Refining an antibody against an AlpA family transcriptional regulator

The target is an AlpA family transcriptional regulator from Burkholderiaceae: MAEQIRTALAILRLKQVKAVTGLSRSTIYARQKNGSFPPSLALGPRAVGWRLSAIEEFLADPAGYRAEPA

The starting antibody Fv is: VH: QVQLVQSGAEVKKPGASVKVSCKAFGYNFNHFQIHWVRQAPGQGLEWVGWILPGLNIIRYAQKFQGRVTMTRDTSISTAYMELSRLRSDDTAVYYCARAVVTRRALFLDYWGQGTMVTVSS VL: DIQMTQSPSSVSASVGDRVTIACQASQSVSDYLNWYQQRPGKAPQLLIYKASTLQSGVPSRFSGSGSGTDFTLTINSLQPEDFATYYCQQDDYYPLTFGGGTKLEIK

The predicted pose of the binder on its target:
Amino acid sequence: MAEQIRTALAILRLKQVKAVTGLSRSTIYARQKNGSFPPSLALGPRAVGWRLSAIEEFLADPAGYRAEPA
Amino acid sequence: QVQLVQSGAEVKKPGASVKVSCKAFGYNFNHFQIHWVRQAPGQGLEWVGWILPGLNIIRYAQKFQGRVTMTRDTSISTAYMELSRLRSDDTAVYYCARAVVTRRALFLDYWGQGTMVTVSS
Amino acid sequence: DIQMTQSPSSVSASVGDRVTIACQASQSVSDYLNWYQQRPGKAPQLLIYKASTLQSGVPSRFSGSGSGTDFTLTINSLQPEDFATYYCQQDDYYPLTFGGGTKLEIK
């Protein structure tokens, strides 16, 4: 059975995001507030994550990254 | 300047394994996916899978699941693809390529020179 | 798997000609479509991503168009270095899949 999975579905949690970006928790959330880091997604009442593709886009140009308006 | 340099040609017998390397230069190896794509002689291109070195996240095409292993050594900016239980129809040039991923695109912007793997009895 | 069908499989043309290559996906891939050029004995090189965006350094005689299932690569005023094989590739769904290629030959 061939599986049709969209390429954009993977989700990272904060631990993975910190590991690959080298940023602290406080820096990540501060940058989200000013639009210089990808927005998080609610995964549940106390759970957030980030699209892998959004993190990869950030990593390709961290200084130039700007989030799209919500 | 971005460059991917692959290991040299290999000749293998059916049932053996091969491990191809891909050394990256000129960019942050941990930040970009490395894809593996193969091309049988006189044929088109076939996607094998990818690895994201910084998180060791890996996806294989279903066709290769169970026979392919993708690894990396971040200290030398090198990705590896190992294919086991080789058969004659695995004869191909194997390419590594860097992917650029955005919210709206995934494309292979730099390719290695290719590694010919010949499987013959 | 999404099948990518290219046409024609080969085309003969002269320097200065305009050539159009078609690519059709078996289901919609939106604009998640890339084009690659492969010269004989060389690795593929990216020409176009996201259906119509030229990669840096690619000559403006190359253009891409289309969305959904039907896509076109156009080469205006062919040059000697354009004789190669061209592949489309979708990146909307796993596995990533390529068209069968279109070989562009000197007439």
């Amino acid at each position: 059975m061939a599986e049709q999975i969209r390429t954009a579905l993977a989700i990272l949690r904060l631990k993975q995001v910190k590991a690959v970006t080298g940023l602290s928790r406080s820096t990540i959330y501060a940058r989200q507030k000013n639009g210089s880091f990808p927005p998080s997604l609610a995964l549940g009442p106390r759970a957030v994550g980030w699209r892998l593709s959004a993190i990869e886009e950030f990593l390709a140009d961290p200084a130039g990254y700007r989030a799209e308006p919500a | 300047q971005v460059q991917l340099v692959q290991s040299g040609a290999e000749v293998k017998k059916p049932g053996a394994s091969v491990k191809v390397s891909c050394k990256a230069f000129g960019y942050n190896f941990n930040h970009f996916q490395i894809h593996w794509v193969r091309q049988a002689p006189g044929q088109g291109l076939e996607w094998v899978g990818w690895i994201l070195p910084g998180l060791n996240i890996i996806r294989y095409a279903q066709k290769f699941q169970g026979r392919v292993t993708m690894t990396r050594d971040t200290s030398i900016s090198t990705a590896y693809m190992e294919l086991s239980r080789l058969r004659s129809d695995d004869t191909a040039v194997y390419y590594c390529a860097r992917a650029v991923v955005t919210r709206r695109a995934l494309f292979l912007d730099y390719w290695g020179q290719g590694t010919m793997v010949t499987v013959s009895s | 798997d999404i099948q990518m069908t290219q046409s024609p499989s080969s085309v003969s043309a002269s320097v200065g000609d305009r050539v159009t290559i078609a690519c059709q996906a078996s289901q919609s891939v939106s604009d998640y479509l890339n084009w690659y050029q492969q010269r004989p004995g060389k690795a593929p090189q990216l020409l176009i991503y996201k259906a119509s965006t030229l990669q840096s350094g690619v000559p403006s005689r190359f253009s891409g168009s289309g969305s959904g299932t039907d896509f076109t690569l156009t080469i205006n005023s062919l040059q000697p270095e354009d004789f190669a094989t061209y592949y489309c590739q979708q990146d909307d769904y796993y596995p990533l899949t390529f068209g069968g290629g279109t070989k562009l030959e000197i007439k």

Residues are numbered sequentially along each chain. The heavy chain covers a helical face of the target, where nonpolar L12, V20, L59 and A60 lie near acidic E56 and E57, and it also reaches target E68. The light chain meets the target's N-terminal stretch, Q4 through T7. All structures and changes in binding here come from computation, not measurement. Each trial modifies the current lead, the best design so far.

Trial 1 makes the heavy-chain substitutions I57S, V101D and R103L. I57 grazes target L12 and L52, V101 rests against target S53 and E56, and R103 forms salt bridges with target E57 and E68. The variant badly underperforms in silico and yields no reliable pose. An aspartate near target E56 may be repelled, though the three effects cannot be separated.

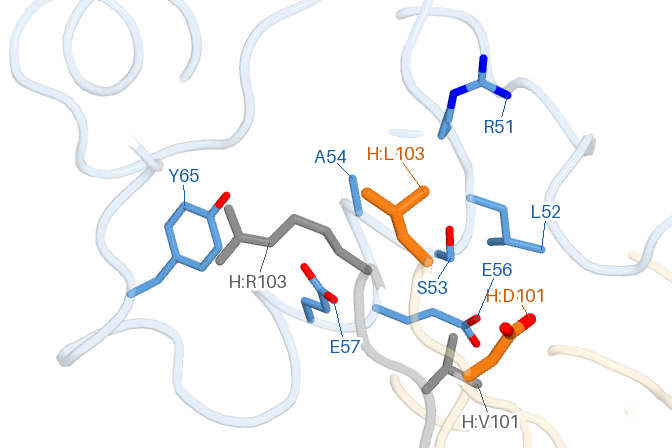
Heavy-chain R103L and V101D near target S53, E56 and E57, with old side chains gray, new ones orange and target residues blue. Throughout, dashed lines are the polar contacts of just the one model drawn; the discussion ignores those that don't recur across predictions.

Trial 2 tests heavy-chain L52F in CDR-H2, where leucine only brushes target L52 and E56. The substitution is expected to help, and the variant becomes the current lead. Phenylalanine packs against both residues and target V20, so its larger ring probably fills space that leucine leaves open.

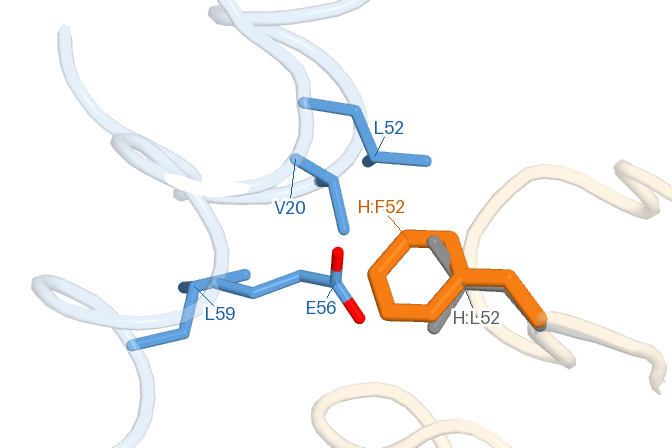
Heavy-chain L52F among target V20, L52, E56 and L59.

Trial 3 combines heavy-chain H31V, F52K and G54I. H31 lies against target L59, F52 contacts target V20, L52 and E56, and G54 just reaches target V20. The set is expected to hurt greatly. No dependable pose emerges, but placing lysine's charge against nonpolar side chains is a plausible cost.

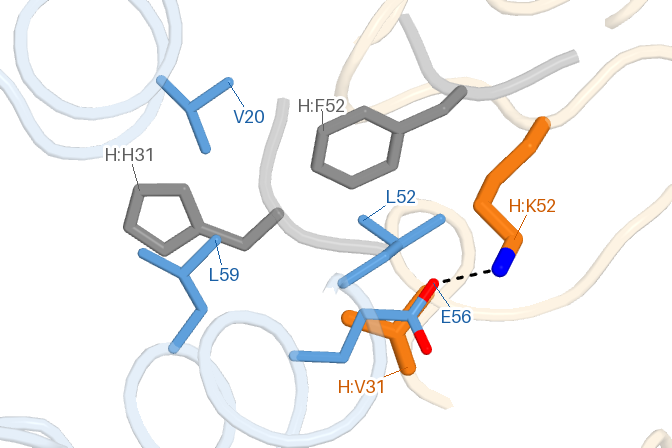
Heavy-chain F52K and H31V with target V20, L52, E56 and L59.

Trial 4 introduces heavy-chain Q33E and R104K with light-chain D92L. Q33 hydrogen-bonds to target E56, R104 pairs with target E68, and D92 has a salt bridge to target R6 and a backbone bond to target T7. This variant outperforms in silico, and all three substitutions join F52 in the current lead.

The pose shifts. L92 bonds to the backbone of target I5, light-chain D91 moves its backbone bond from target T7 to R6, and heavy-chain W50 and I57 settle onto target L52. K104 keeps the salt bridge. The added packing may outweigh two lost light-chain hydrogen bonds and the like charges of E33 and target E56, but no single substitution can take the credit.

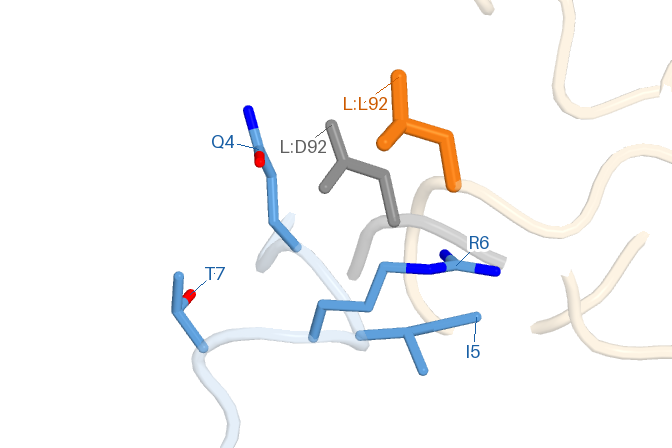
Light-chain D92L beside target Q4, I5, R6 and T7.

Trial 5 applies heavy-chain E33Q and F52L with light-chain L92D, all starting residues. Beforehand, E33 lies against target E56, F52 spans target V20, L52 and E56, and L92 bonds to target I5. The combination underperforms in silico by a wide margin. Q33 and D92 recover their polar contacts, but heavy-chain positions 50, 52 and 57 lose their close packing on target L52. That packing appears to be worth more than the restored bonds.

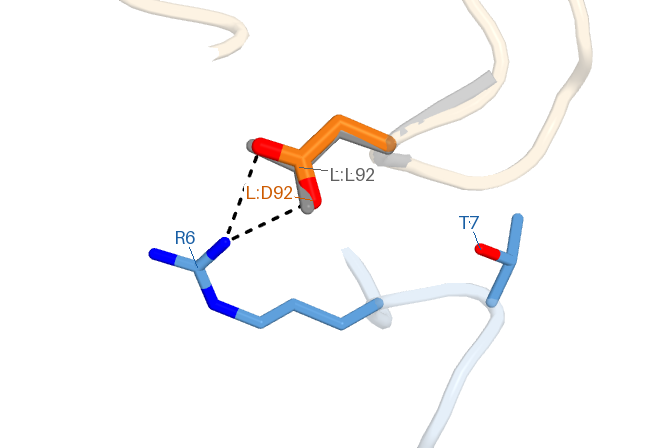
Light-chain L92D near target R6 and T7, with the old binder laid onto the new pose.

Trial 6 makes heavy-chain R103W and K104Q with light-chain Q27I. R103 pairs with target E57 and E68, K104 also pairs with E68, and Q27 skims target A2. These changes are expected to hurt. W103 and Q104 make only glancing contacts, and I27 makes no lasting one. Removing both positive charges probably leaves the target's acidic patch without a partner.

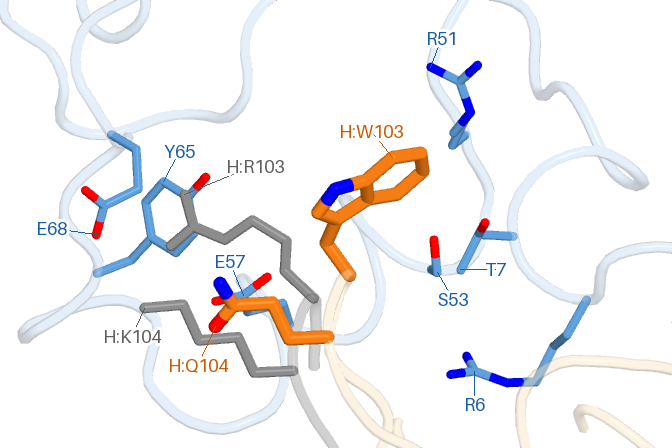
Heavy-chain R103W and K104Q near target R6, E57 and E68.

Trial 7 tests light-chain S30R, at a CDR-L1 position with no stable target contact. Predicted binding is essentially unchanged, and the current lead stays. Arginine also finds no partner, which likely explains the result, although light-chain D1 now sits near the like-charged target E3.

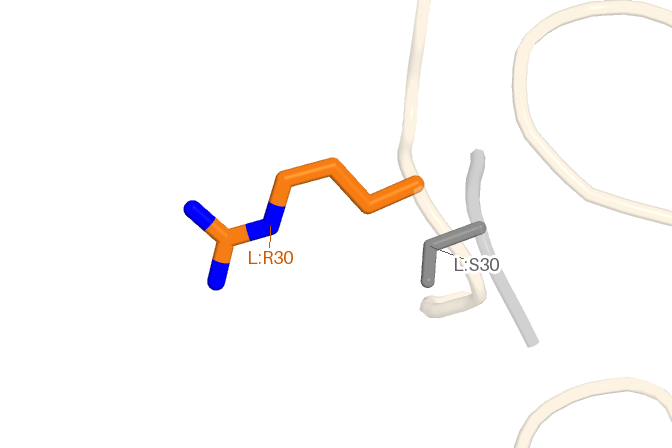
Light-chain S30R, with no target residue close enough to draw.

Trial 8 joins heavy-chain F52L and L55I to light-chain L92A. F52 covers target V20, L52 and E56, L55 touches target L12, Q16 and V20, and L92 bonds to target I5. In silico, the variant underperforms severely. A92 keeps the backbone bond and I55 trades target Q16 for A19, while leucine at position 52 hardly reaches the target and heavy-chain W50 loses its hold on target L52. Given trial 2, the missing ring is the likeliest cause.

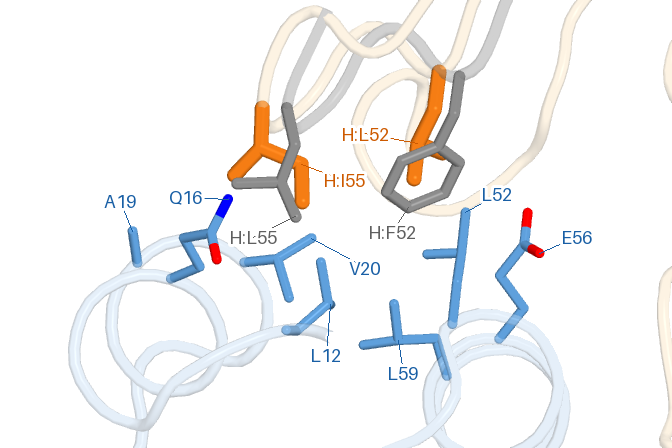
Heavy-chain L55I and F52L with target L12, Q16, A19, V20 and L52.

Trial 9 makes heavy-chain I57V with light-chain Y93N and Y94F. I57 touches target L52, Y93 lies against target A2 and Q4, and Y94 rests on target I5 while bonding to the backbone of target E3. The set is expected to hurt. Yet these contacts all survive, with N93 adding target E3 and F94 adding target L9, so the contacts do not explain the result.

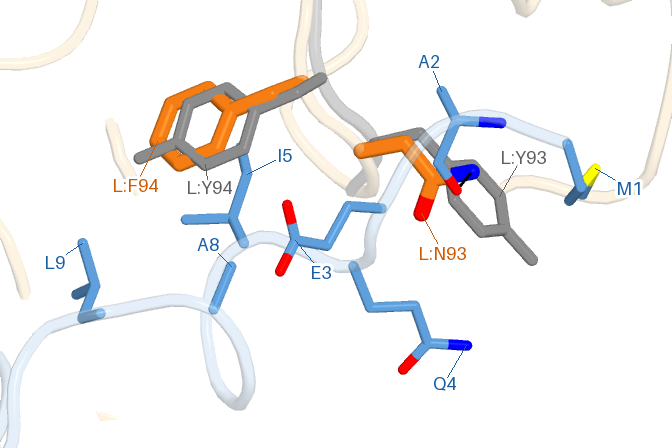
Light-chain Y93N and Y94F along target A2, E3, Q4, I5 and L9.

Trial 10 combines heavy-chain E33H and K104D with light-chain Y94R. The old residues contact target E56, E68, and E3 and I5, respectively. The variant underperforms sharply in silico, with no trustworthy pose. D104 may repel target E68, and arginine may be a poor partner for nonpolar target I5.

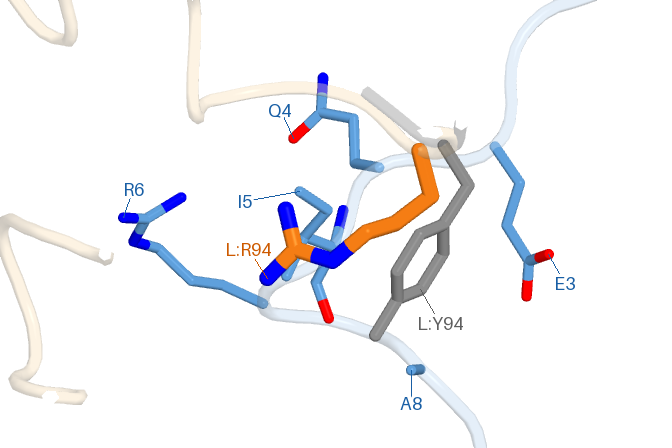
Light-chain Y94R near target E3, I5 and R6, with the variant laid onto the earlier design's pose.

Trial 11 tests heavy-chain F52H and R59L with light-chain Y94I. F52 sits on target V20, L52 and E56, R59 pairs with target E3, and Y94 contacts target E3 and I5. Together they are expected to hurt a great deal. Histidine keeps only target E56, the position 59 salt bridge disappears, and heavy-chain L55 leaves target Q16, while I94 stays engaged. The smaller, more polar ring and the lost charge pair may both contribute.

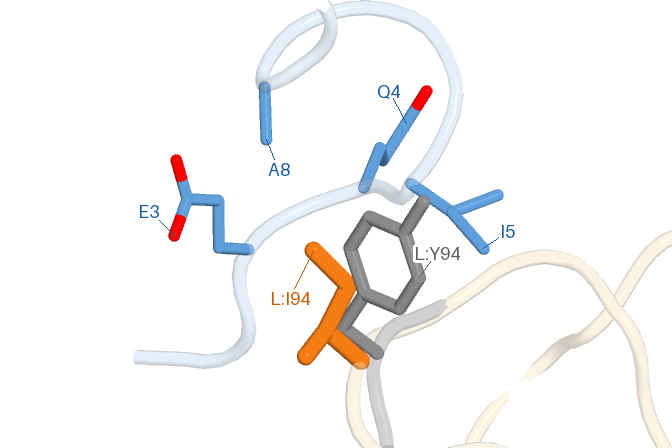
Light-chain Y94I beside target E3, Q4, I5 and A8.

Trial 12 makes light-chain D31S, replacing a CDR-L1 aspartate that has no persistent target contact. The result is about neutral in silico, so the current lead is kept. Serine is equally unengaged, suggesting that this position lies outside the working interface.

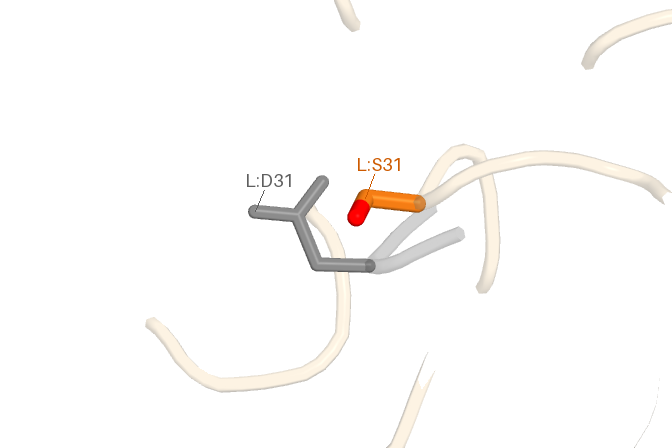
Light-chain D31S, with no target residue within drawing range.

Trial 13 brings together heavy-chain F52P and light-chain L92R and Y94H. F52 packs against target V20, L52 and E56, while L92 and Y94 bond to the target backbone at I5 and E3. The variant underperforms heavily in silico and cannot be placed with confidence. Proline removes the aromatic ring and may distort CDR-H2, and R92 could be repelled by target R6.

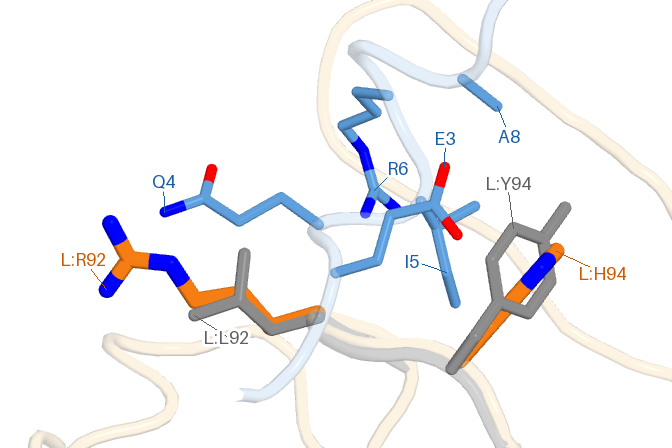
Light-chain Y94H and L92R near target E3, I5 and R6, with the variant laid onto the earlier design's pose.

Trial 14 makes heavy-chain N30F and R59K with light-chain L96Y. N30 grazes target V20, R59 pairs with target E3, and L96 touches target I5. The substitutions are expected to hurt. F30 gains no packing, K59 hydrogen-bonds to target Q4 instead, and Y96 lies against target R6, which loses its salt bridge to light-chain D91. The two missing salt bridges may account for the decline.

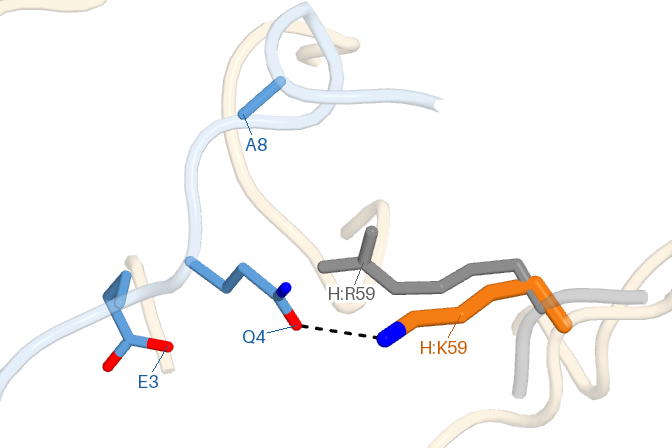
Heavy-chain R59K with target E3, Q4 and A8.

Trial 15 combines heavy-chain T102R and R103Y with light-chain D31S. T102 rests on target E57, R103 pairs with target E57 and E68, and D31 has no steady partner. The variant outperforms in silico and becomes the current lead.

R102 only brushes target E57, and Y103 keeps just a backbone bond to it. Their heavy-chain neighbors gain, however: V101 packs against target E57, and K104 adds backbone bonds to target R6 and E57. Since D31S alone is neutral, a better-seated CDR-H3 is the likely reason, and the salt bridges of R103 appear dispensable in this setting.

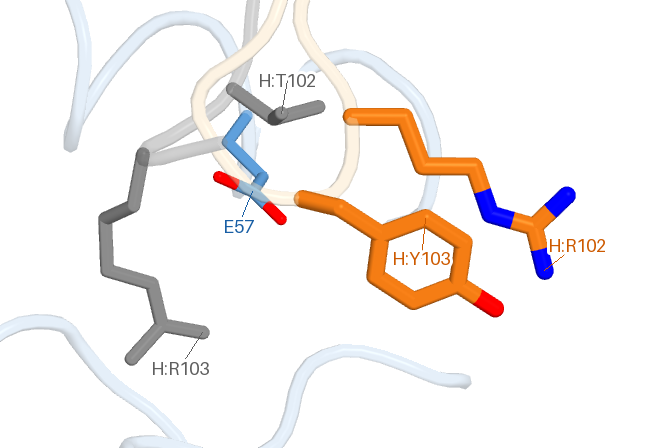
Heavy-chain R103Y and T102R beside target E57, with the old binder laid onto the new pose.

This design is the best overall. It far outperforms the start in silico and has a confidently modelled interface. It carries heavy-chain Q33E, L52F, T102R, R103Y and R104K with light-chain D31S and D92L: VH: QVQLVQSGAEVKKPGASVKVSCKAFGYNFNHFEIHWVRQAPGQGLEWVGWIFPGLNIIRYAQKFQGRVTMTRDTSISTAYMELSRLRSDDTAVYYCARAVVRYKALFLDYWGQGTMVTVSS VL: DIQMTQSPSSVSASVGDRVTIACQASQSVSSYLNWYQQRPGKAPQLLIYKASTLQSGVPSRFSGSGSGTDFTLTINSLQPEDFATYYCQQDLYYPLTFGGGTKLEIK

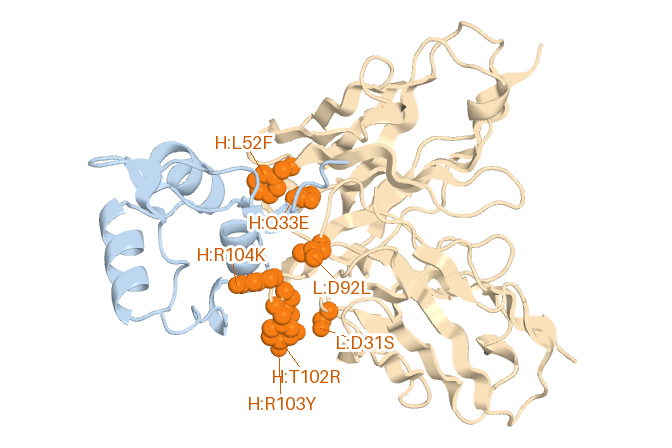
The final complex, with the target pale blue, the binder pale orange and side chains that differ from the start as orange spheres.

The predictions favor a binder that covers target L12, V20 and L52 with nonpolar side chains. Phenylalanine at heavy-chain 52 has the clearest support, and heavy-chain W50, L55 and I57 complete the patch. Every variant that replaces this phenylalanine underperforms badly, though always alongside other substitutions.

At target E56, E57 and E68, the predictions favor a compact nonpolar residue at heavy-chain 101, backbone bonds from CDR-H3 and a positive charge at heavy-chain 104. Variants with aspartate at 101 or 104 fare poorly. Charge matching is not a universal rule, since the best design accommodates heavy-chain E33 beside target E56 and does without R103.

Along the target's N-terminal stretch, the favored arrangement uses backbone bonds from light-chain 91, 92 and 94, with acidic light-chain D91 facing target R6. The tyrosines at light-chain 93 and 94 and the arginine at heavy-chain 59 look worth keeping, though that evidence comes from combined substitutions. Light-chain 30 and 31 make no steady contact, and the changes tried there are expected to do little.